# A helical minibinder on a fasciclin domain

The surface that this binder covers is made of short stretches of helix, a few strand residues and the loops between them. It mixes small nonpolar side chains and exposed backbone with a scattering of charges, most of them acidic. It belongs to a fasciclin domain-containing protein from Actinomycetes.

Target sequence: MTARKDGSARATETGPDAGAGRAPAVPVGIESVTVAASNNPLLTTLAAAVSGGFNPEVDLAEALDRAEYTVFAPVDSAFAALDPATLEVLRTDSATLMTILTYHAVPGRIAPEAIDGVLGTAEGSDVAVARSGDRITVNNATVIGGGVETANATVYLIDRVLIPPTVNRA

Starting minibinder, 64 residues: SVSLEGKSPAERERIRRRLFREAQRYIVRRIEEGGASPEEVRRLFREPLEFERELREADFLLSQ

The predicted pose of the binder on its target:
């Protein structure tokens, strides 16, 4: 989607730097993690989910932007692979949505050369990161891109949505 | 502690939603006031989830 602003009512921005609303993607290291996710065409589902777009009761954008995190970010195809019942839970069950989303965030930044082992998530349960050669897995998900730096977080793109053990009752 | 007794299902749901949003805002305030360590951040995120679970259990019992 082209990030085009309607220009009818806005004050004219002047100068060479005035085009912020029309610019191509901002360098990833300058944006907060939730802005970076919203600008990444592979992460449209995650970006909506963290910012009230799936369930207006769940809006974690400020909390995710105000501290340092390691984020395991499922790409859109990972969300598309969820069954319809699980997708419905994301839209209707606020506690379950928050539980799933916070399971993808590990407080503290971990660089690609250091990411390994059992990590405590913001949800409270652990994830297990394993390395085998160049392949990195998080539980049953594979890291398919990453070490993407944002202003406050290091993001690892993953090919499956991580489901915390506390959600298996839902 | 919040009382849900004597309230209609719609009132209980409105109270639950308000308190859940307030708990999320509290996370932000705590981070901004103190700059939370990773351990403190983990605890701050768990509190709204535990609180929401308690409210849902109370509402379930009242609806039986």
């Amino acid at each position: 989607m082209t990030a085009r602003k309607d220009g009818s009512a806005r004050a004219t921005e002047t100068g060479p730097d005035a085009g912020a609303g029309r610019a191509p993607a901002v360098p990833v290291g300058i944006e907060s993690v939730t802005v970076a996710a919203s600008n990444n065409p592979l992460l449209t589902t995650l970006a909506a989910a963290v910012s009230g777009g799936f369930n207006p009761e769940v809006d974690l954008a400020e909390a995710l932007d105000r501290a340092e995190y390691t984020v395991f970010a499922p790409v859109d195809s990972a969300f598309a692979a969820l069954d319809p019942a699980t997708l419905e839970v994301l839209r209707t069950d606020s506690a379950t949505l928050m539980t799933i989303l916070t399971y993808h965030a590990v407080p503290g930044r971990i660089a690609p050369e250091a990411i390994d082992g059992v990590l405590g998530t913001a949800e409270g349960s652990d994830v297990a990161v394993a390395r085998s050669g160049d392949r990195i897995t998080v539980n049953n998900a594979t890291v398919i891109g990453g070490g993407v730096e944002t202003a406050n977080a290091t993001v690892y793109l993953i090919d499956r949505v991580l489901i915390p053990p506390t959600v298996n009752r839902a | 502690s919040v009382s849900l007794e004597g309230k209609s299902p719609a009132e209980r749901e409105r109270i639950r939603r308000r308190l859940f949003r307030e708990a999320q805002r509290y996370i932000v305030r705590r981070i901004e006031e103190g700059g939370a360590s990773p351990e403190e951040v983990r605890r701050l995120f768990r509190e709204p989830l535990e609180f929401e679970r308690e409210l849902r259990e109370a509402d379930f019992l009242l609806s039986q």

All structures and effects described here come from computation, not from experiment.

The binder lays two helices across this surface. Helix 1 runs along the target from E57 to A67, while helix 2 reaches from the target's P107 and G120, past Y69, to the helix bearing A95 and M98. Each step makes one or more replacements in the best binder so far, called the reference, and is judged against it.

## The middle and edges of the two helices

Step 1. The likely effect of R42->L/F45->L is that predicted binding gets much weaker. In helix 2 of the reference, R42 hydrogen-bonds to the backbone of target T121 and G124, and F45 sits among target A63, Y69, T102 and A122. Leucine supplies neither those hydrogen bonds nor a broad aromatic face, and the variant cannot be placed reliably on the target. Either loss could be responsible.

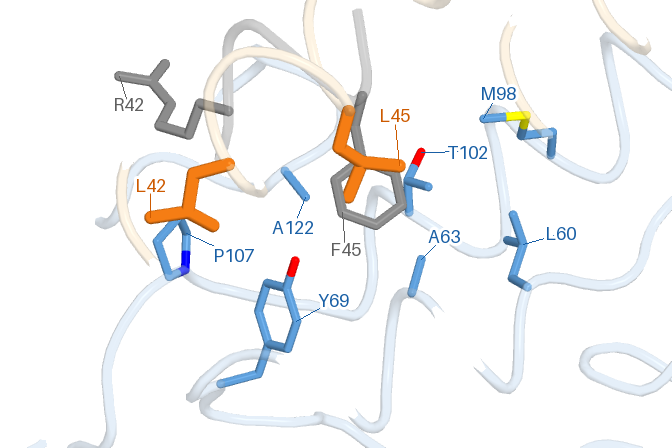
R42->L and F45->L near target Y69, T102, P107 and A122, with old side chains in gray, new ones in orange and target residues in blue. Here and below, any dashes link polar atoms that lie close in one sampled model; the text follows the consensus of the predictions, so the two can differ.

Step 2. From what the model says, F20->H/R25->I likely diminishes binding greatly. F20, on helix 1, spans target E57, S94 and M98, whereas binder R25 has no lasting partner. The variant's position is uncertain. The smaller, more polar histidine ring is the natural suspect, though it is not tested alone.

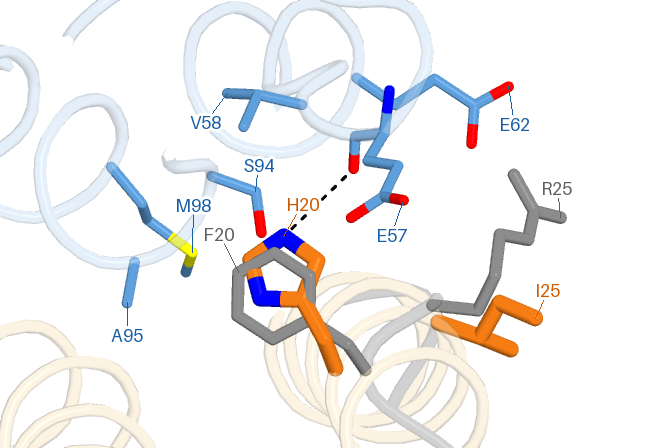
F20->H and R25->I, with target E57, V58, S94 and M98.

Step 3. The I31->L/A36->G variant is assessed next, and its predicted binding is stronger than that of the reference. Near the end of helix 1, I31 lies against target R66 and A67; leucine, branching one carbon farther out, meets A63 and R66. Binder position 36, in the connecting loop, has no regular contact before or after.

Elsewhere, binder F20 picks up target V58 and A95, while Q24 leaves target L60 and L49 leaves target T99. A better fit of leucine or a more pliable loop may reseat the helices. Both replacements are carried forward in the new reference.

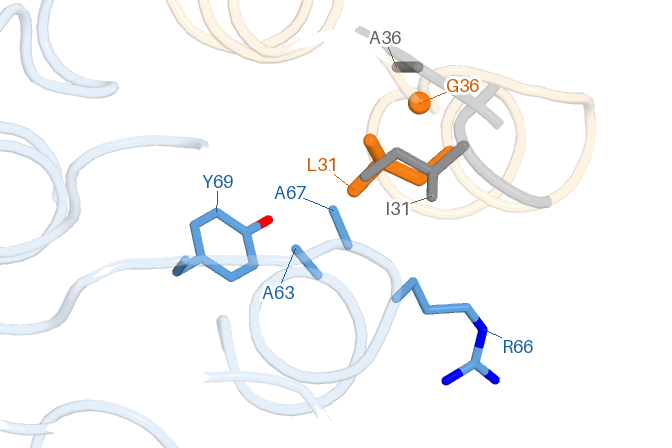
I31->L and A36->G, with target A63, R66, A67 and Y69.

Step 4. Swapping in R42->E/F45->Y/R53->M is expected to leave a much weaker binder. Along helix 2, this reverses the charge beside target P107, G120 and T121, adds a hydroxyl to the ring lodged by target Y69 and T102, and removes an arginine that only grazes target T99. No dependable complex emerges, so the cost of the charge cannot be separated from that of possibly burying a hydroxyl.

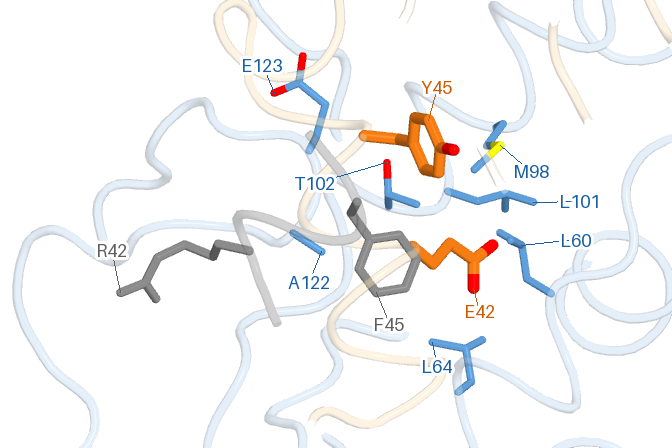
F45->Y and R42->E, laid onto the reference pose, with target L60, M98, T102, A122 and E123.

Step 5. The predicted effect of F20->I/V28->I/R56->N is a large loss of binding. In the reference, F20 covers target E57, V58, S94, A95 and M98, V28 rests on target E62 and A63, and R56 forms a salt bridge with target D93. Isoleucine is a poor mimic of a flat ring and is bulkier than valine, and asparagine has no charge. Any of these may matter, as the new contacts cannot be established.

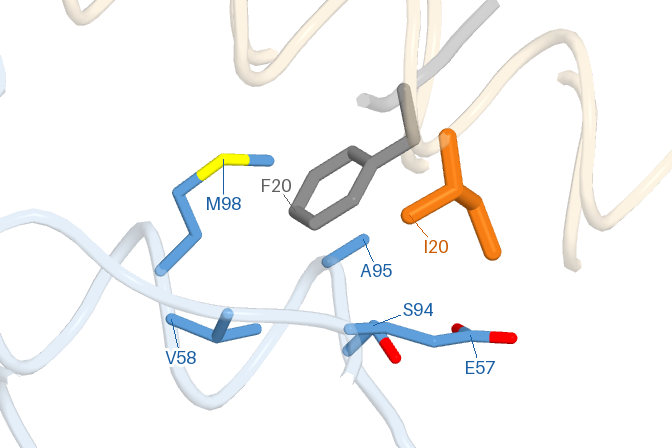
F20->I amid target E57, V58, S94, A95 and M98.

Step 6. According to the model, E32->D/R46->Y likely has little effect on binding. The shorter aspartate on helix 1 keeps the salt bridge to target R66 but no longer packs against it. On helix 2, R46 only brushes target A122, and the tyrosine lies on target G124. Nearby, binder P38 gains target G108, V41 gains target A67, and R42 trades target P107 for a hydrogen bond to the T121 backbone. These exchanges bring no evident net benefit, and the reference stays.

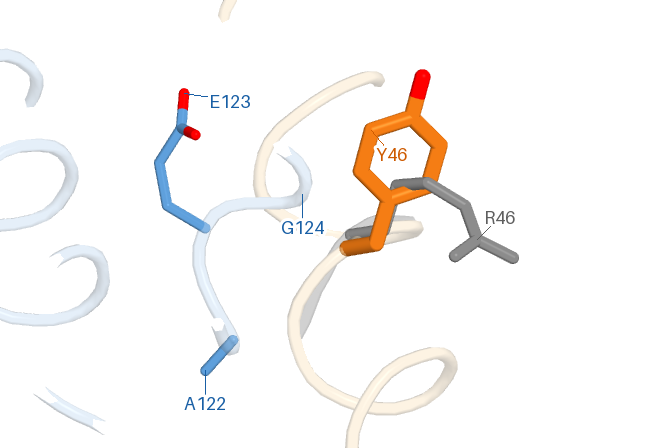
R46->Y beside target A122, E123 and G124.

Step 7. For the V41->E/L49->Q/E52->N variant, computed binding is far weaker than that of the reference. These positions line helix 2: V41 meets target Y69 and P107, L49 meets target M98 and E123, and E52 meets target A95. The model finds no convincing placement for the variant. Making two nonpolar contacts polar plausibly raises the cost of shedding water from this face.

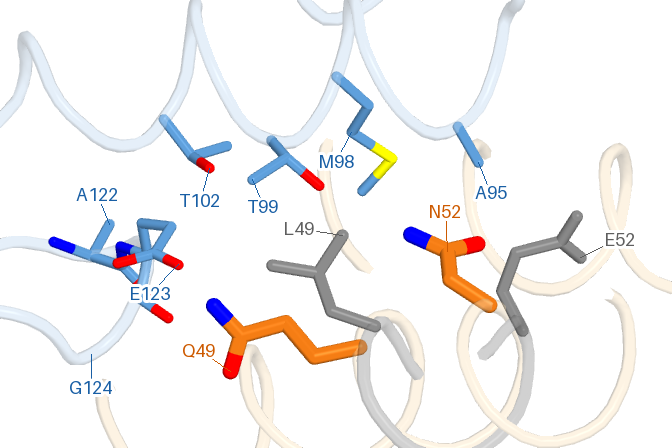
L49->Q and E52->N, laid onto the reference pose, with target A95, M98, T99 and E123.

## Around target G120, R66 and D59

Step 8. Introducing R42->E alone is predicted to make the binder much weaker. The arginine lies along target P107, G120 and T121, where its tip can donate hydrogen bonds to backbone carbonyls. Glutamate is shorter, cannot donate them, and brings negative charge toward the loop bearing target E123, all of which may explain why no clear binding mode remains. This replacement would suffice to account for step 4, leaving the effect of tyrosine at binder position 45 unknown.

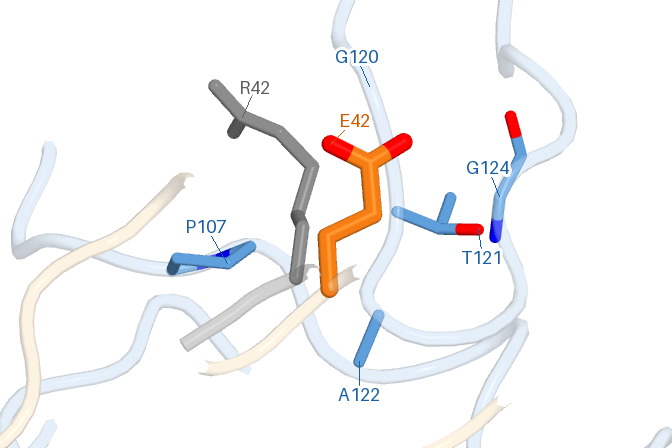
R42->E with target P107, G120, T121 and G124.

Step 9. The likely result of L31->W/F45->L/R53->I is that predicted binding gets much weaker. Tryptophan puts a large double ring where L31 fits against target A63 and R66, leucine shrinks the side chain facing target Y69 and T102, and R53 has only a glancing contact with target T99 to lose. Crowding at one site and a gap at another are both possible, but the variant's modelled position is too uncertain to show either.

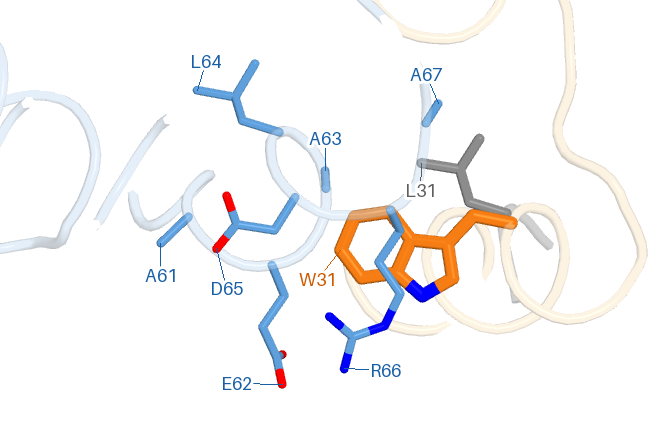
L31->W, laid onto the reference pose, with target E62, A63, R66 and A67.

Step 10. The model predicts that Q24->L/R42->K sharply diminishes binding. Q24, midway along helix 1, hydrogen-bonds to the backbone of target E57 and D59 and touches M98; leucine keeps only the M98 contact. Lysine at binder position 42 still reaches target G120 but not P107 or T121. The binder shifts, parting F20 from target V58, P38 from target P107 and F45 from target Y69. The original polar groups may hold the helices in register, although their shares cannot be separated here.

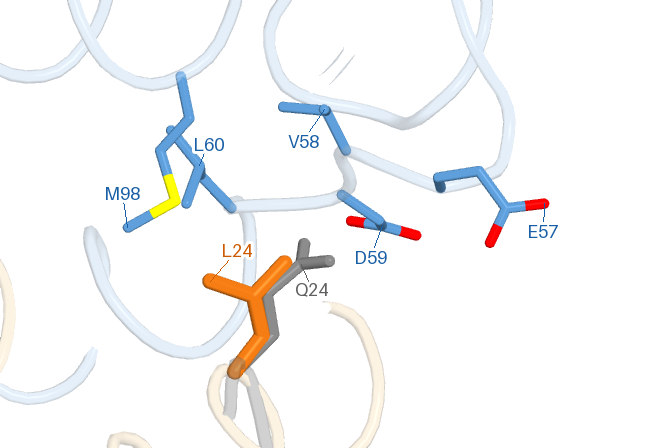
Q24->L with target E57, D59, L60 and M98.

## Along the target helix at A95 and M98

Step 11. The P48->F variant has stronger predicted binding than the reference. P48, within helix 2, makes no persistent contact in the reference, whereas phenylalanine reaches target M98. Binder F45 moves from target A63 to L60, and F20 lets go of target A95. Methionine is a good partner for an aromatic ring, and removing proline restores a backbone hydrogen-bond donor to the helix, so both packing and helix stability may contribute. This variant becomes the reference.

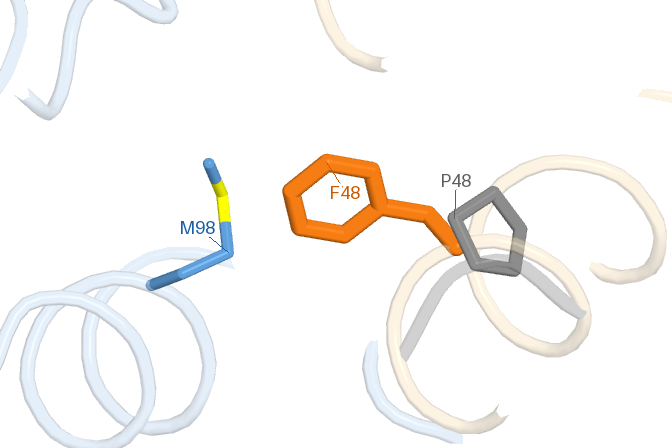
P48->F beside target M98.

Step 12. Swapping E52->D/E57->Y/D59->E into the binder is expected to strengthen its binding. All three lie toward the end of helix 2. The shorter D52 draws back from target A95, and binder positions 57 and 59 have no stable contact in either form. Binder R56 gives up its salt bridge with target D93 to hydrogen-bond with S94 and lie against A95. That rearrangement may help, but the replaced residues' own contacts do not explain the gain. All three pass into the new reference.

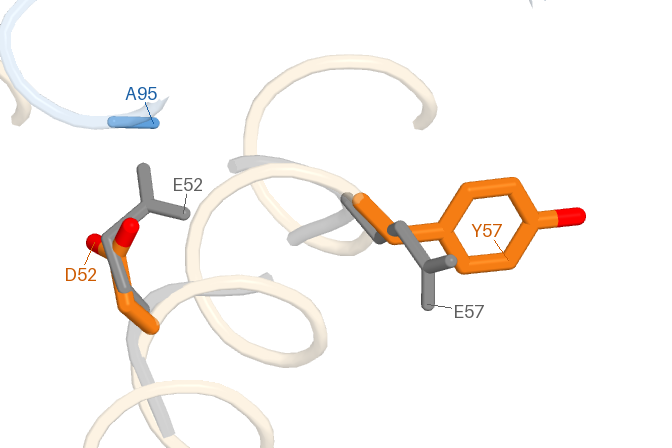
Binder replacements E52->D and E57->Y, with target A95.

## The target loops at G120 and E57

Step 13. The expected effect of R42->E, made in this newer reference, is that binding gets far weaker. Here the arginine rests on target P107 and hydrogen-bonds to the backbone of G120. With glutamate the binder again has no well-defined position, so the gains farther along helix 2 apparently cannot compensate.

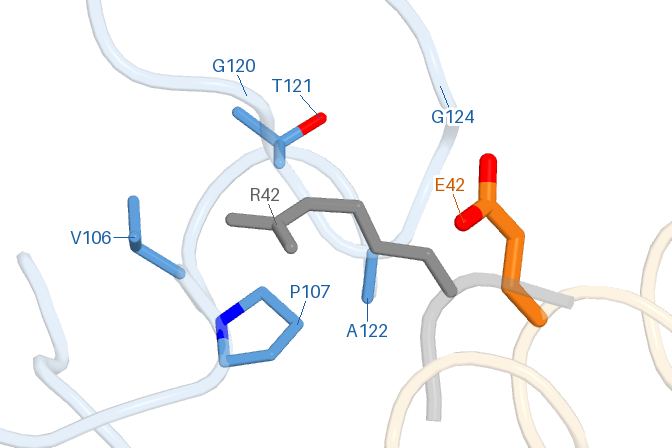
R42->E, laid onto the reference pose, with target V106, P107, G120 and T121.

Step 14. From what the model says, R21->V/Q24->Y/E32->L likely reduces binding severely. On helix 1, R21 has no consistent partner, but Q24 bonds to the backbone of target E57 and D59, and E32 pairs with target R66. Tyrosine is unlikely to reproduce the compact amide's geometry, and leucine cannot form a salt bridge. With no trustworthy structure for the variant, both explanations remain open.

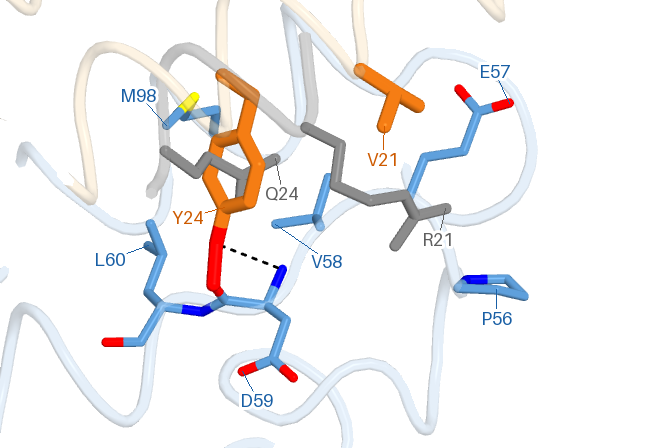
Q24->Y and R21->V, with target E57, V58, D59 and M98.

Step 15. Modelled binding of the F20->M/G36->A variant is much weaker than that of the reference. Methionine holds none of the ring's contacts with target E57, V58, S94 and M98, and alanine in the binder's loop loses a faint touch on target A67. Binder Q24 also leaves target M98, and F45 moves from target L60 to Y69. New packing of R42 on target G120 and L49 on target M98 does not make up the difference. Since alanine coexists with a well-seated F20 in the starting design, loss of the ring is the likelier cause.

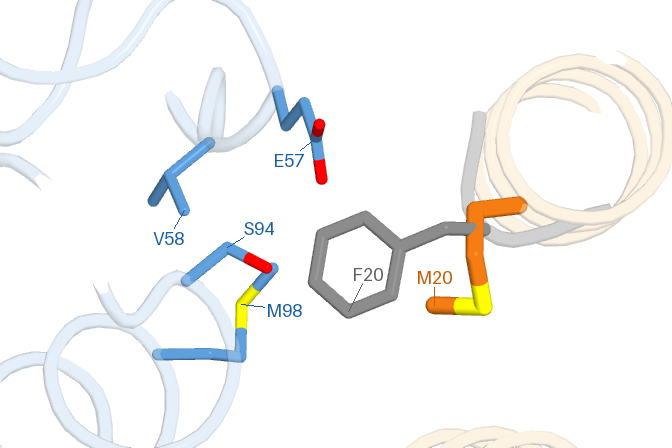
F20->M with target E57, V58, S94 and M98.

Step 16. Putting in R46->A/L49->Q is predicted to leave a far weaker binder. On helix 2, R46 only skims target A122, while L49 leans on target E123. These modest contacts do not readily explain why the variant cannot be docked with confidence. Glutamine at binder position 49 also features in step 7, which suggests a need for nonpolar bulk there without proving it.

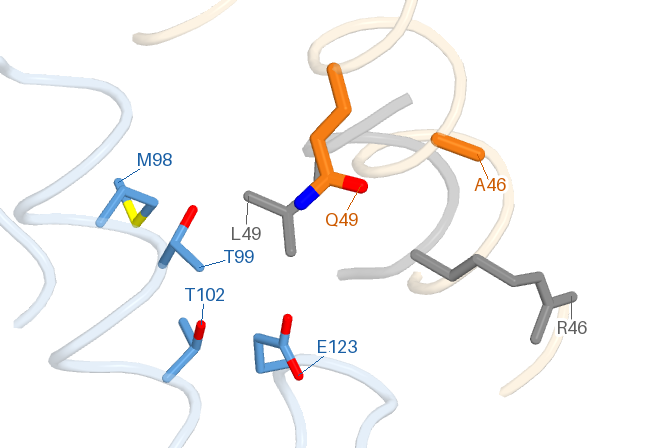
L49->Q and R46->A, laid onto the reference pose, with target M98, T99, T102 and E123.

Step 17. The expected effect of Q24->R/R42->S is a steep fall in binding. Each helix loses a residue that grips target backbone, Q24 at target E57 and D59 and R42 at target G120, and the model settles on no reliable arrangement. Arginine might seem suited to the acidic loop, but it may be too long for the glutamine's site, while serine is probably too short to stand in for R42.

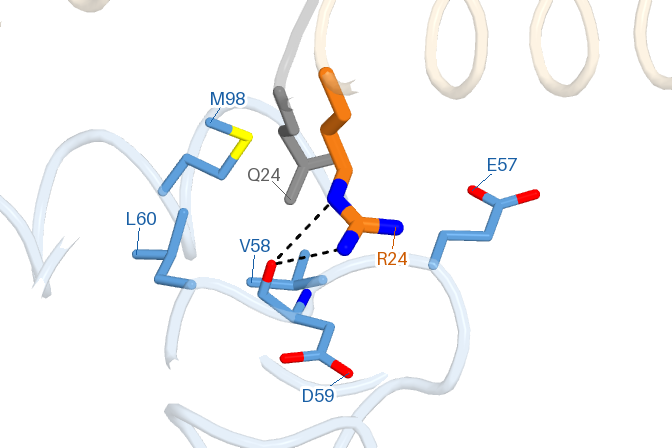
Q24->R with target E57, V58, D59 and L60.

Step 18. By the model's account, F20->L/P38->I/R42->K likely diminishes binding greatly. Leucine removes the ring between target V58 and M98, isoleucine replaces the proline that meets target P107 at the start of helix 2, and lysine keeps the charge near target G120 without arginine's flat array of donors. The resulting contacts are unresolved. Preserving hydrophobicity and charge appears insufficient for this group of positions.

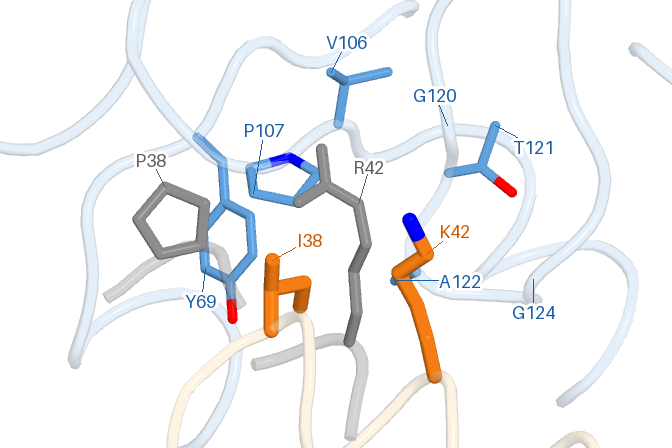
R42->K and P38->I, with target Y69, P107, G120 and T121.

Step 19. For the R17->K variant, predicted binding is on par with that of the reference. On helix 1, lysine lies against target E57 just as arginine does, suggesting that either long, positive side chain serves at this edge. The reference is retained.

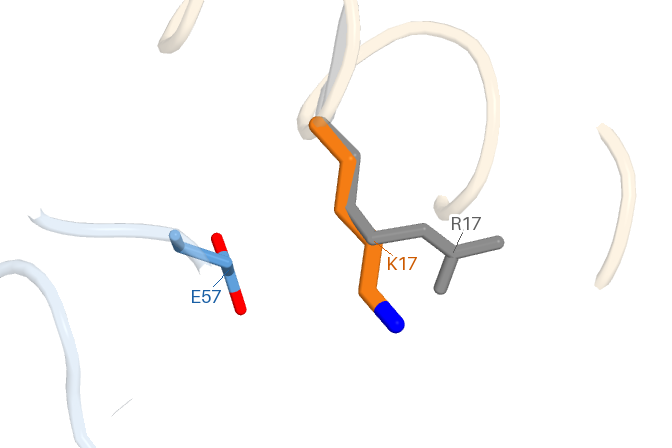
R17->K beside target E57.

## The interface as a whole

The best design is the reference established in step 12, which carries I31->L/A36->G/P48->F/E52->D/E57->Y/D59->E. Its interface is modelled with confidence, and its predicted binding is much stronger than that of the starting design.

Final sequence: SVSLEGKSPAERERIRRRLFREAQRYIVRRLEEGGGSPEEVRRLFREFLEFDRELRYAEFLLSQ

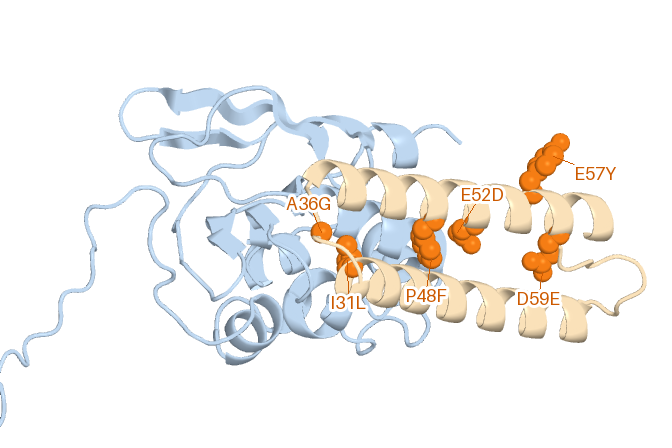
The whole final complex, with the target in pale blue, the binder in pale orange and side chains that differ from the start as orange spheres.

The predictions favor a binder with an aromatic centre and polar anchors on the target's backbone. The centre consists of F20 and F48 around target M98, and F45 against target L60, T102 and A122. The anchors are Q24, at the backbone of target E57 and D59, and R42, at target P107 and G120. Single replacements support F48 and R42 directly, while the case for F20, Q24 and F45 rests on their contacts and on combined replacements.

Around these, the favored design has moderate nonpolar side chains at binder positions 28, 31, 41 and 49, an acid at 32 facing target R66, and a base at 17 facing target E57. These two charged positions appear to tolerate a like-for-like exchange. The predictions argue most directly against reversing the charge at binder position 42. With less certainty about each individual cause, they also argue against giving up phenylalanine at 20 or 45, replacing the amide at 24, shortening R42, or putting polar groups at 41 and 49.